# Minibinder design against a ketosteroid isomerase-like protein

The target is a ketosteroid isomerase-like protein from Pseudonocardiaceae.

Target sequence: MERIGHVGLRTDIRDENTRPLSTFELVQSLLARLGAQDAEGLTRLFAPQVEWRATDPTSSRWRCGVRTRREIESFFLATFSALGLEGLTVRRLLVDGEDAVVLGTARWRTVATTAVHEADFVLSVSVHRGVVDEYWLMQETVDPPSGSEPVRMR

Starting binder: MKIRDFEPDDPDVEKVVAIEASASSDEVIVVRLYKDGRLKIHDARREDVRYDGNRVTIAGEAQ

Co-folded model of the target and the binder:
């Protein structure tokens, strides 16, 4: 059963668009800059220190910890050097005060091999003072984790 | 919004999370990351989700 979003609901976040971006506007900017593979522009949306928890699209390993803007830019630059983001489909965007969650699918092309894969993802961010200070990403990986095999079914 | 970690309910699952918007949603999104890298996202009604200690289940969902 498919659910239609709340299109008829007037949530006019643009009326809050003064100096700091609203949570919704900041997430929209984040998604747009991801789609443009704009690492420098992405970095500007983050706080100087960010609580970071993410799988990356080339590995199933979690990368956790506090990251600086420089580290975040390096991450995005390295990611886009290895992988071309050819498509980004947003299925749902949920905004709840300072928090937002994006459900979607990313289409990645490995630069070295030209192989393409689609990865479902869940992205959660928290926004304070107009910048992202928590970033949480769970994403399908290009390769299965080493040594992961079904051992039994329940 | 709350994102809560739960214990895997299957040997093939690496991580389980539940996502609840606190503002108004009667929906809970349950996400399973499998050890082989697959991701399954379930959009469930709050009334169908059960929390039992560190486990989460969705009534009527196929495993």
């Amino acid at each position: 059963m498919e659910r239609i979003g709340h299109v008829g609901l007037r949530t006019d976040i643009r009326d809050e668009n003064t100096r700091p971006l609203s949570t919704f506007e900041l997430v929209q900017s984040l998604l747009a800059r991801l789609g443009a593979q704009d690492a420098e522009g992405l970095t500007r949306l983050f706080a100087p220190q960010v609580e970071w928890r993410a799988t990356d699209p080339t590995s199933s390993r979690w990368r956790c910890g506090v990251r600086t803007r420089r580290e975040i830019e390096s991450f995005f630059l390295a990611t886009f050097s290895a992988l071309g983001l050819e498509g980004l489909t947003v299925r749902r965007l949920l905004v709840d005060g300072e928090d937002a969650v994006v459900l979607g699918t990313a289409r990645w092309r490995t630069v070295a091999t030209t192989a393409v894969h689609e990865a479902d993802f869940v992205l959660s961010v928290s926004v304070h003072r107009g910048v992202v200070d928590e970033y949480w990403l769970m994403q399908e990986t290009v390769d299965p984790p080493s040594g992961s095999e079904p051992v039994r079914m329940r | 919004m709350k994102i809560r970690d739960f214990e895997p309910d299957d040997p093939d699952v690496e991580k389980v999370v539940a996502i609840e918007a606190s503002a108004s949603s009667d929906e809970v999104i349950v996400v399973r990351l499998y050890k082989d890298g697959r991701l399954k996202i379930h959009d469930a009604r709050r009334e169908d989700v059960r929390y039992d200690g560190n486990r989460v289940t969705i009534a009527g969902e196929a495993q």

All structures and binding outcomes here are computed, not measured.

## Target Trp136, Arg92 and Trp62

Step 1, D12Q/V17F, yields a binder predicted to grip the target less firmly than its parent, the starting design, which is retained. Binder Phe17 meets the same target residues as valine, Trp136 and Met138, and position 12 makes no lasting contact either way. Binder Ser22 loses its hydrogen bonding to target Asp96.

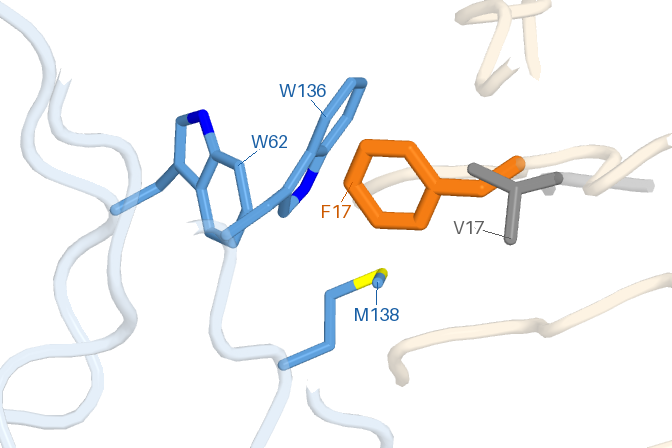
V17F with target Trp62, Trp136 and Met138 (old side chain gray, new orange, target residues blue). Each close-up shows one of several predicted models, with close polar atoms joined by dashes; only those that persist from model to model count as bonds in the text.

Step 2, V16L/D43E, is computed to be strongly positive for binding and becomes the parent. Binder Asp43 pairs with target Arg92; the longer glutamate also reaches Arg91 and lies against Leu103. That reach may help, though the substitution at position 16, which has no steady contact, cannot be discounted.

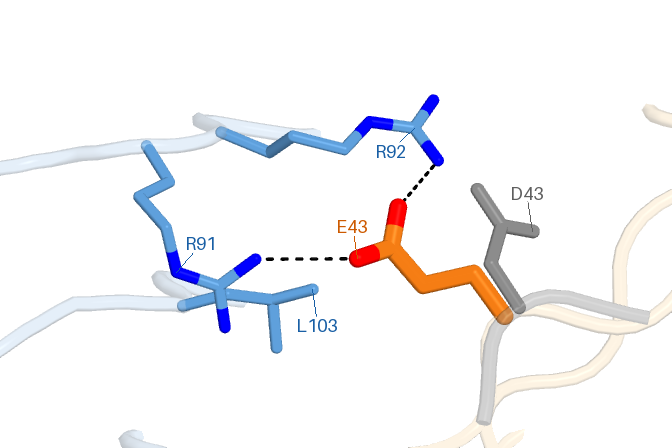
D43E with target Arg91, Arg92 and Leu103.

In step 3, the model suggests that K15L/D36R enhances recognition, and both substitutions carry forward. Binder Leu15 keeps lysine's contacts with target Trp62 and Met138, plausibly suiting these nonpolar partners better without a charge. Binder Arg36 gives up aspartate's faint contact with target Pro144.

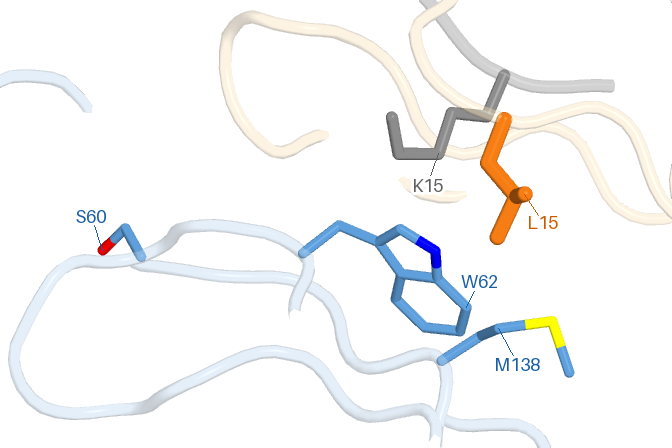
K15L with target Ser60, Trp62 and Met138.

## The surface around target Val122 and Met138

For step 4, V31L/I41Y, predicted binding is greatly weakened, and the parent stays. Binder Leu31 still meets target Val122 and Met138, while Tyr41 spreads from Val122 onto Leu103 and Asp120. The binder shifts and loses contacts elsewhere, suggesting too much bulk here.

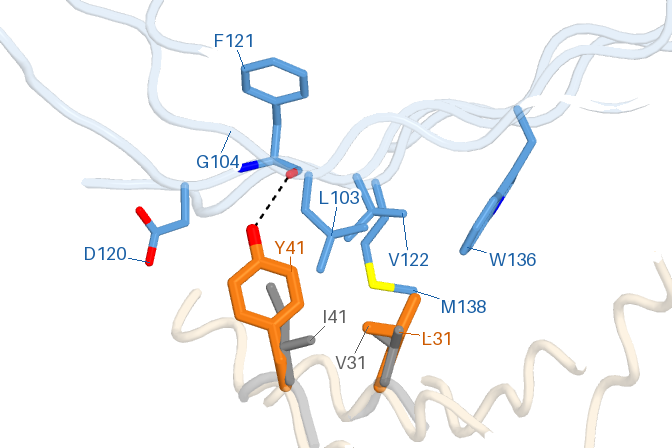
V31L/I41Y with target Leu103, Asp120, Val122 and Met138.

In silico, step 5, R38E/L39E, should lower affinity sharply; it is dropped. The model cannot place this variant reliably. In the parent, binder Arg38 only grazes target Glu140, but Leu39 nestles against Asp120, Phe121, Met138 and Glu140, a partly greasy, partly acidic site that probably rejects a carboxylate.

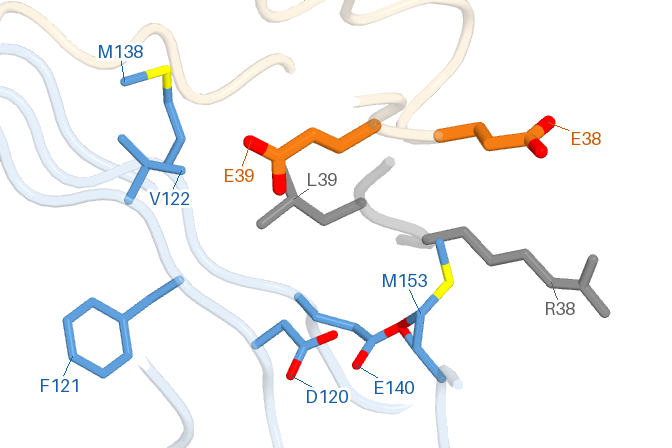
R38E/L39E laid onto the earlier pose, with target Asp120, Phe121, Met138 and Glu140.

Step 6, I3V/L39N/K40S, gives a much looser predicted grip and is discarded. Again the placement is uncertain. The substitutions shorten binder Ile3, which rests on target Trp136, make position 39 polar, and replace a lysine with no steady contact. Losing Leu39 is the change shared with step 5.

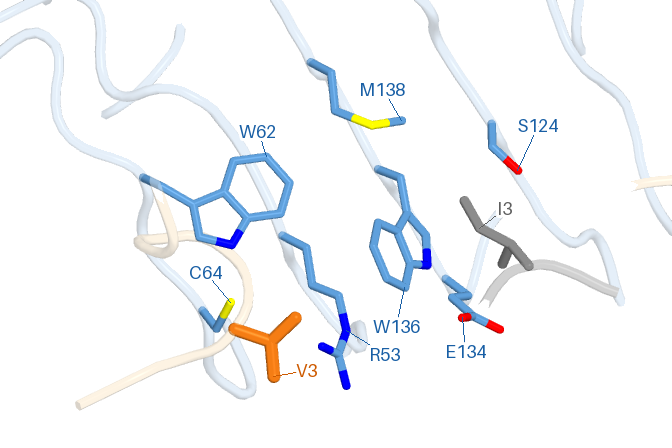
I3V laid onto the earlier pose, with target Ser124, Glu134 and Trp136.

## Target Arg92 and Leu103

Step 7, E27R/E43D, is computed to be strongly negative and is not kept. Binder Glu27's salt bridge to target Arg92 gives way to a likely repulsion between arginines. Binder Asp43 still pairs with Arg92 but no longer reaches Leu103.

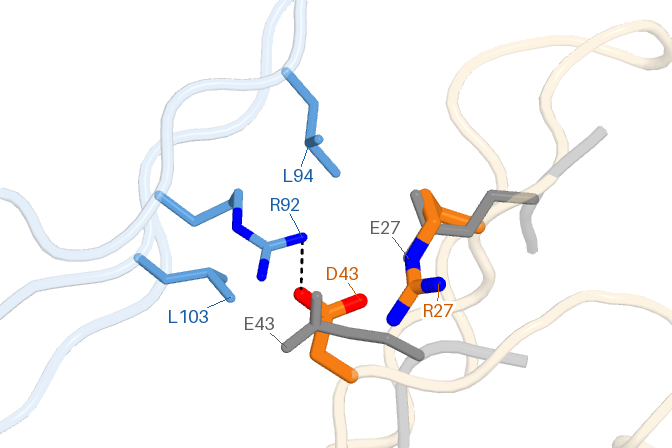
E27R/E43D with target Arg92, Leu94 and Leu103.

In step 8, E27R/R36D/K40D probably impairs recognition severely, so the parent stands. Binder Arg27 now has no steady contact, Asp36 merely brushes target Thr141, and position 40 still has no partner. As in step 7, binder Glu27's bridge to target Arg92 and Glu43's contact with Leu103 are lost.

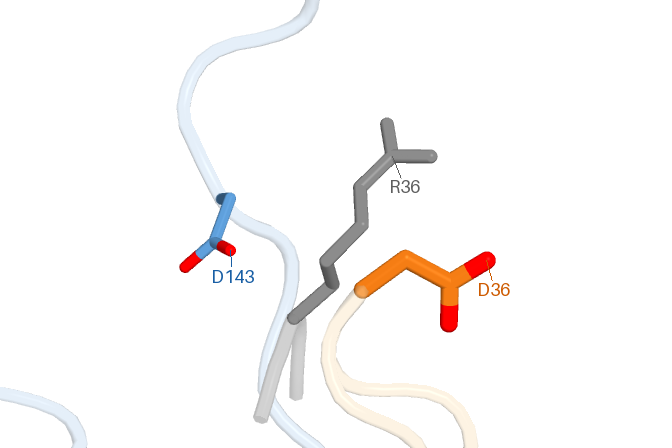
R36D with target Asp143.

## Across the target sheet, from Leu94 to Glu140

With step 9, I3V/V31F, predicted binding falls far below the parent's, and the variant is dropped. Binder Val3 keeps its contact with target Trp136, and Phe31 adds Leu103 to Val122 and Met138. The contacts do not explain the loss, though enlarging position 31 echoes step 4.

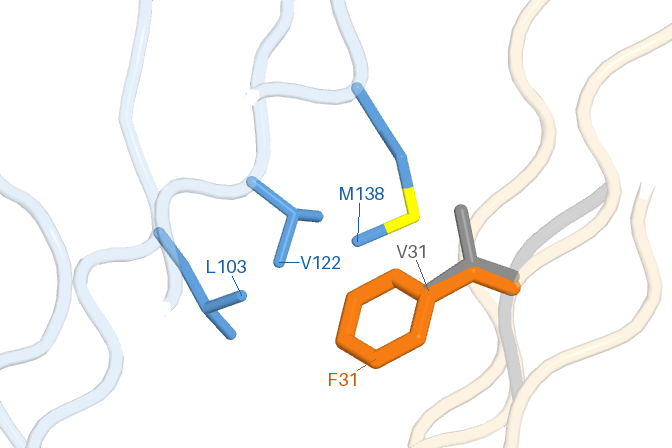
V31F with target Leu103, Val122 and Met138.

Step 10, L15K/I19T/L39M, should lower affinity in silico and is set aside. Binder Lys15 leaves target Trp62 and only grazes Met138, while Thr19 retains little of isoleucine's contact with Val101. Binder Met39 trades target Asp120 for Gln139 and keeps the backbone hydrogen bond to Glu140. Thinner nonpolar contact may be the cost.

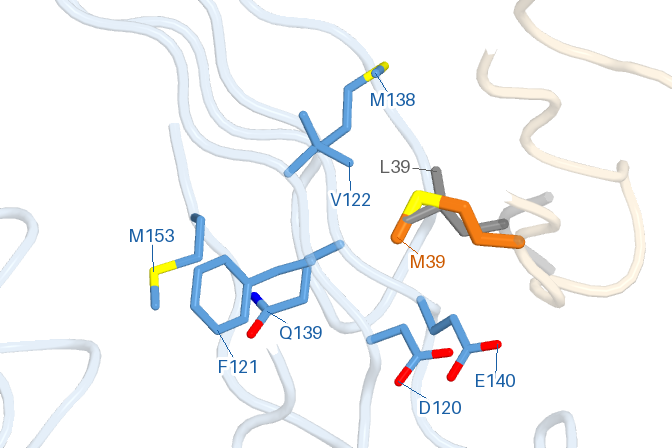
L39M with target Asp120, Phe121, Met138, Gln139 and Glu140.

Step 11, I3W/I29M/K40W, yields a binder expected to hold far less firmly; the parent remains. Binder Trp3 adds target Ser124 to Trp136, position 29 moves from Leu103 to Leu94, and Trp40 finds no partner. The binder shifts, perhaps to accommodate the bulk, and its Met1 leaves target Asp96.

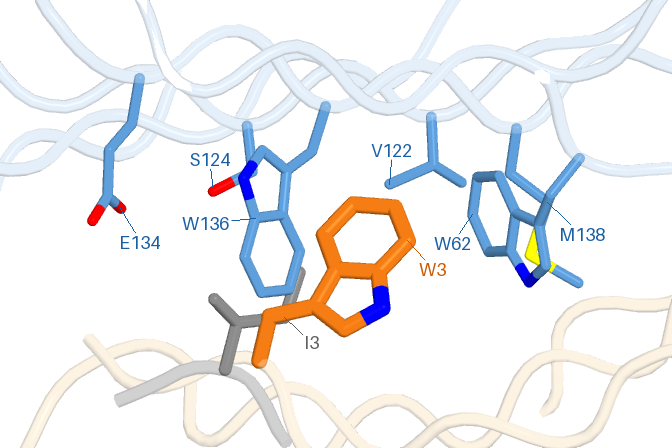
I3W with target Ser124, Glu134 and Trp136.

## Target Glu134, Arg53 and their neighbors

Step 12, I3R/D5E/E14M, is computed to be positive for binding and becomes the parent. Binder Arg3 keeps isoleucine's contact with target Trp136, adds salt bridges to Asp99 and Glu134, and hydrogen bonds to Ser124, Ser126 and the Val125 backbone. Binder Glu5 bridges target Arg53 and Arg152, where aspartate only grazed Arg53. Binder Met14 rests on target Trp62 and Pro150, where glutamate only skimmed Trp62. Each looks complementary, but their contributions are not separated.

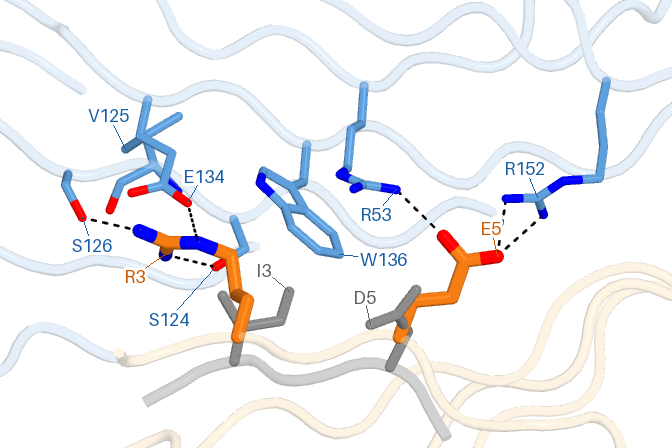
I3R/D5E with target Arg53, Ser124, Ser126, Glu134, Trp136 and Arg152.

In step 13, the model suggests that E5N/I29L badly impairs recognition, and it is dropped. Binder Asn5 gives up the bridges to target Arg53 and Arg152 for a glancing contact with Trp136. Binder Leu29, like isoleucine, only skims target Leu94 and Leu103, now also Val101, and Glu43 loses Leu103. Either substitution could be responsible.

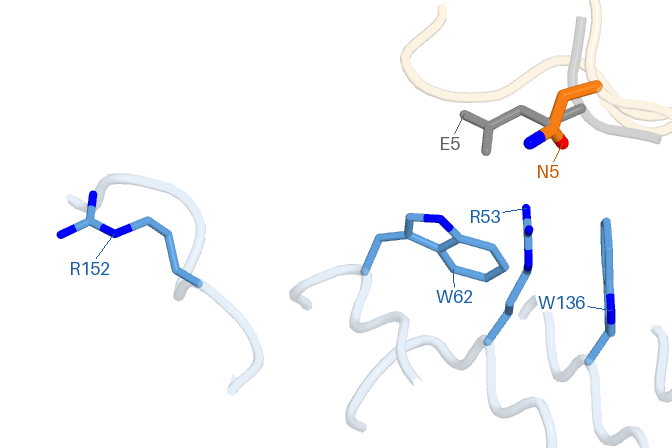
E5N with target Arg53, Trp62, Trp136 and Arg152.

## Revisiting target Met138, Arg92 and Arg53

For step 14, R4T/V31F/R36K, predicted binding is much weaker, leaving the parent in place. Binder Thr4 loses a faint contact with target Trp136, and Lys36 lacks the salt bridge that Arg36 now makes with Glu149. Binder Phe31 keeps valine's partners, but Val17 loses target Met138, again suggesting crowding.

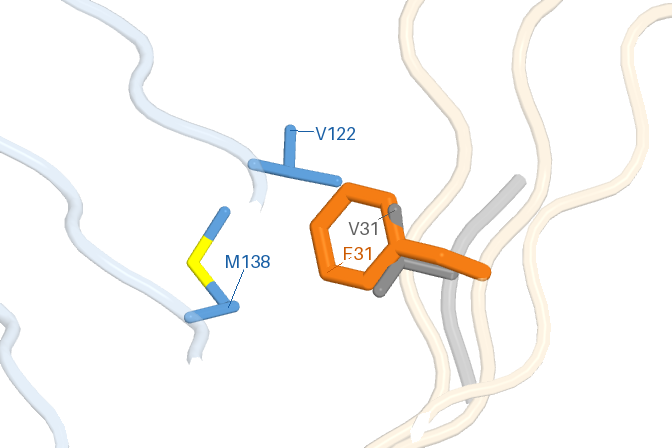
V31F with target Val122 and Met138.

In silico, step 15, R4K/E43N, should leave affinity about the same, and the parent is kept. Binder Lys4 brushes target Trp136 as arginine did. Binder Asn43 loses target Leu103 and only grazes Arg92, while Ser22 gains a hydrogen bond to Asp96. The salt bridge from position 43 thus appears dispensable here.

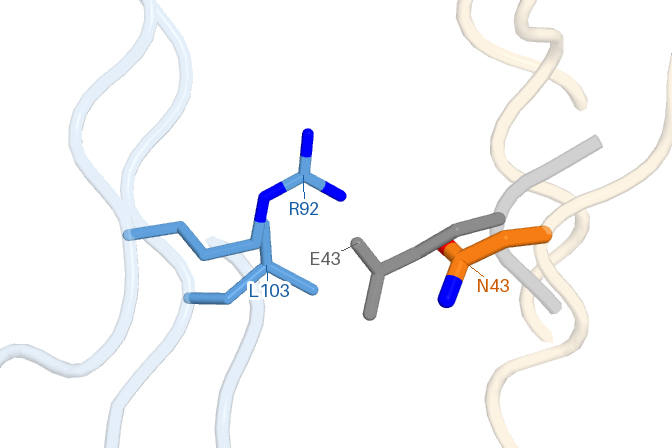
E43N with target Arg92 and Leu103.

Step 16, E5K/A21M, yields a predicted grip about as firm as the parent's and is not adopted. Binder Lys5 loses the bridges to target Arg53 and Arg152, while Met21 turns alanine's faint contacts with Leu94, Asp96 and Val101 into fuller ones. These effects may cancel, or the bridges may matter little; their loss alone need not explain step 13.

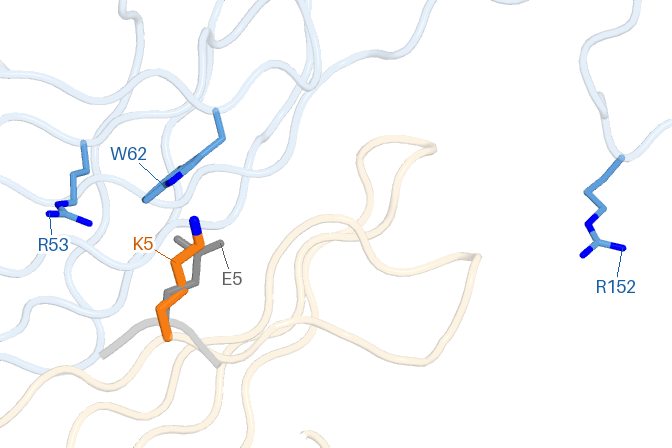
E5K with target Arg53, Trp62 and Arg152.

Step 17, K35D/E43M, is computed to be strongly negative and is dropped. Binder Asp35 loses lysine's light contact with target Pro150, and Met43 lies against Arg92 and Leu103 without a salt bridge. Given step 15, the missing charge is an unlikely sole cause. The binder also shifts, and its Arg3 loses the hydrogen bond to target Val125.

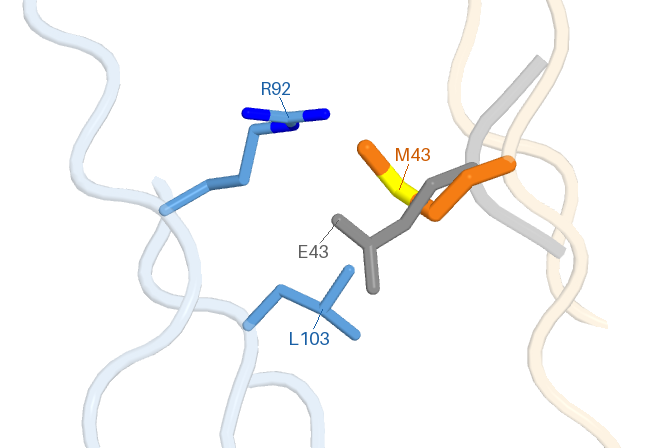
E43M with target Arg92 and Leu103, the old binder laid onto the new pose.

## What the target asks of a binder

The best design comes from step 12 and carries I3R/D5E/E14M/K15L/V16L/D36R/D43E. It is predicted to bind far better than the start, with a confidently modelled interface.

Final binder: MKRREFEPDDPDVMLLVAIEASASSDEVIVVRLYKRGRLKIHEARREDVRYDGNRVTIAGEAQ

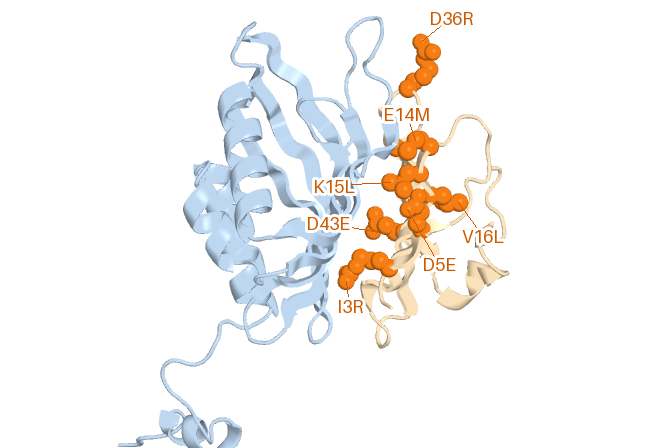
The final complex, with the target pale blue, the binder pale orange and side chains that differ from the start as orange spheres.

Substitutions always came in groups, so preferences at single positions are inferences. The predictions favor a center of modest aliphatic side chains: binder Val17, Val31, Leu39 and Ile41 over target Val122, Trp136, Met138 and their neighbors, with binder Met14 and Leu15 against target Trp62. Backbone hydrogen bonds from binder Gly37 and Leu39 to target Thr141 and Glu140 secure one edge.

Around this center, they favor matched charges: binder Arg3 toward target Asp99 and Glu134, Glu27 toward Arg92, and possibly Arg36 toward Glu149. Binder Glu5 and Glu43 suit the target's arginines, although each can be replaced in some combination without a predicted loss.

The predictions argue against a larger residue at binder position 31, a polar or acidic one at 39, and arginine at 27, each of which recurs in much weaker variants. Large aromatics at binder positions 3, 17 and 41 also appear only in weaker designs, even where they touch more of the target.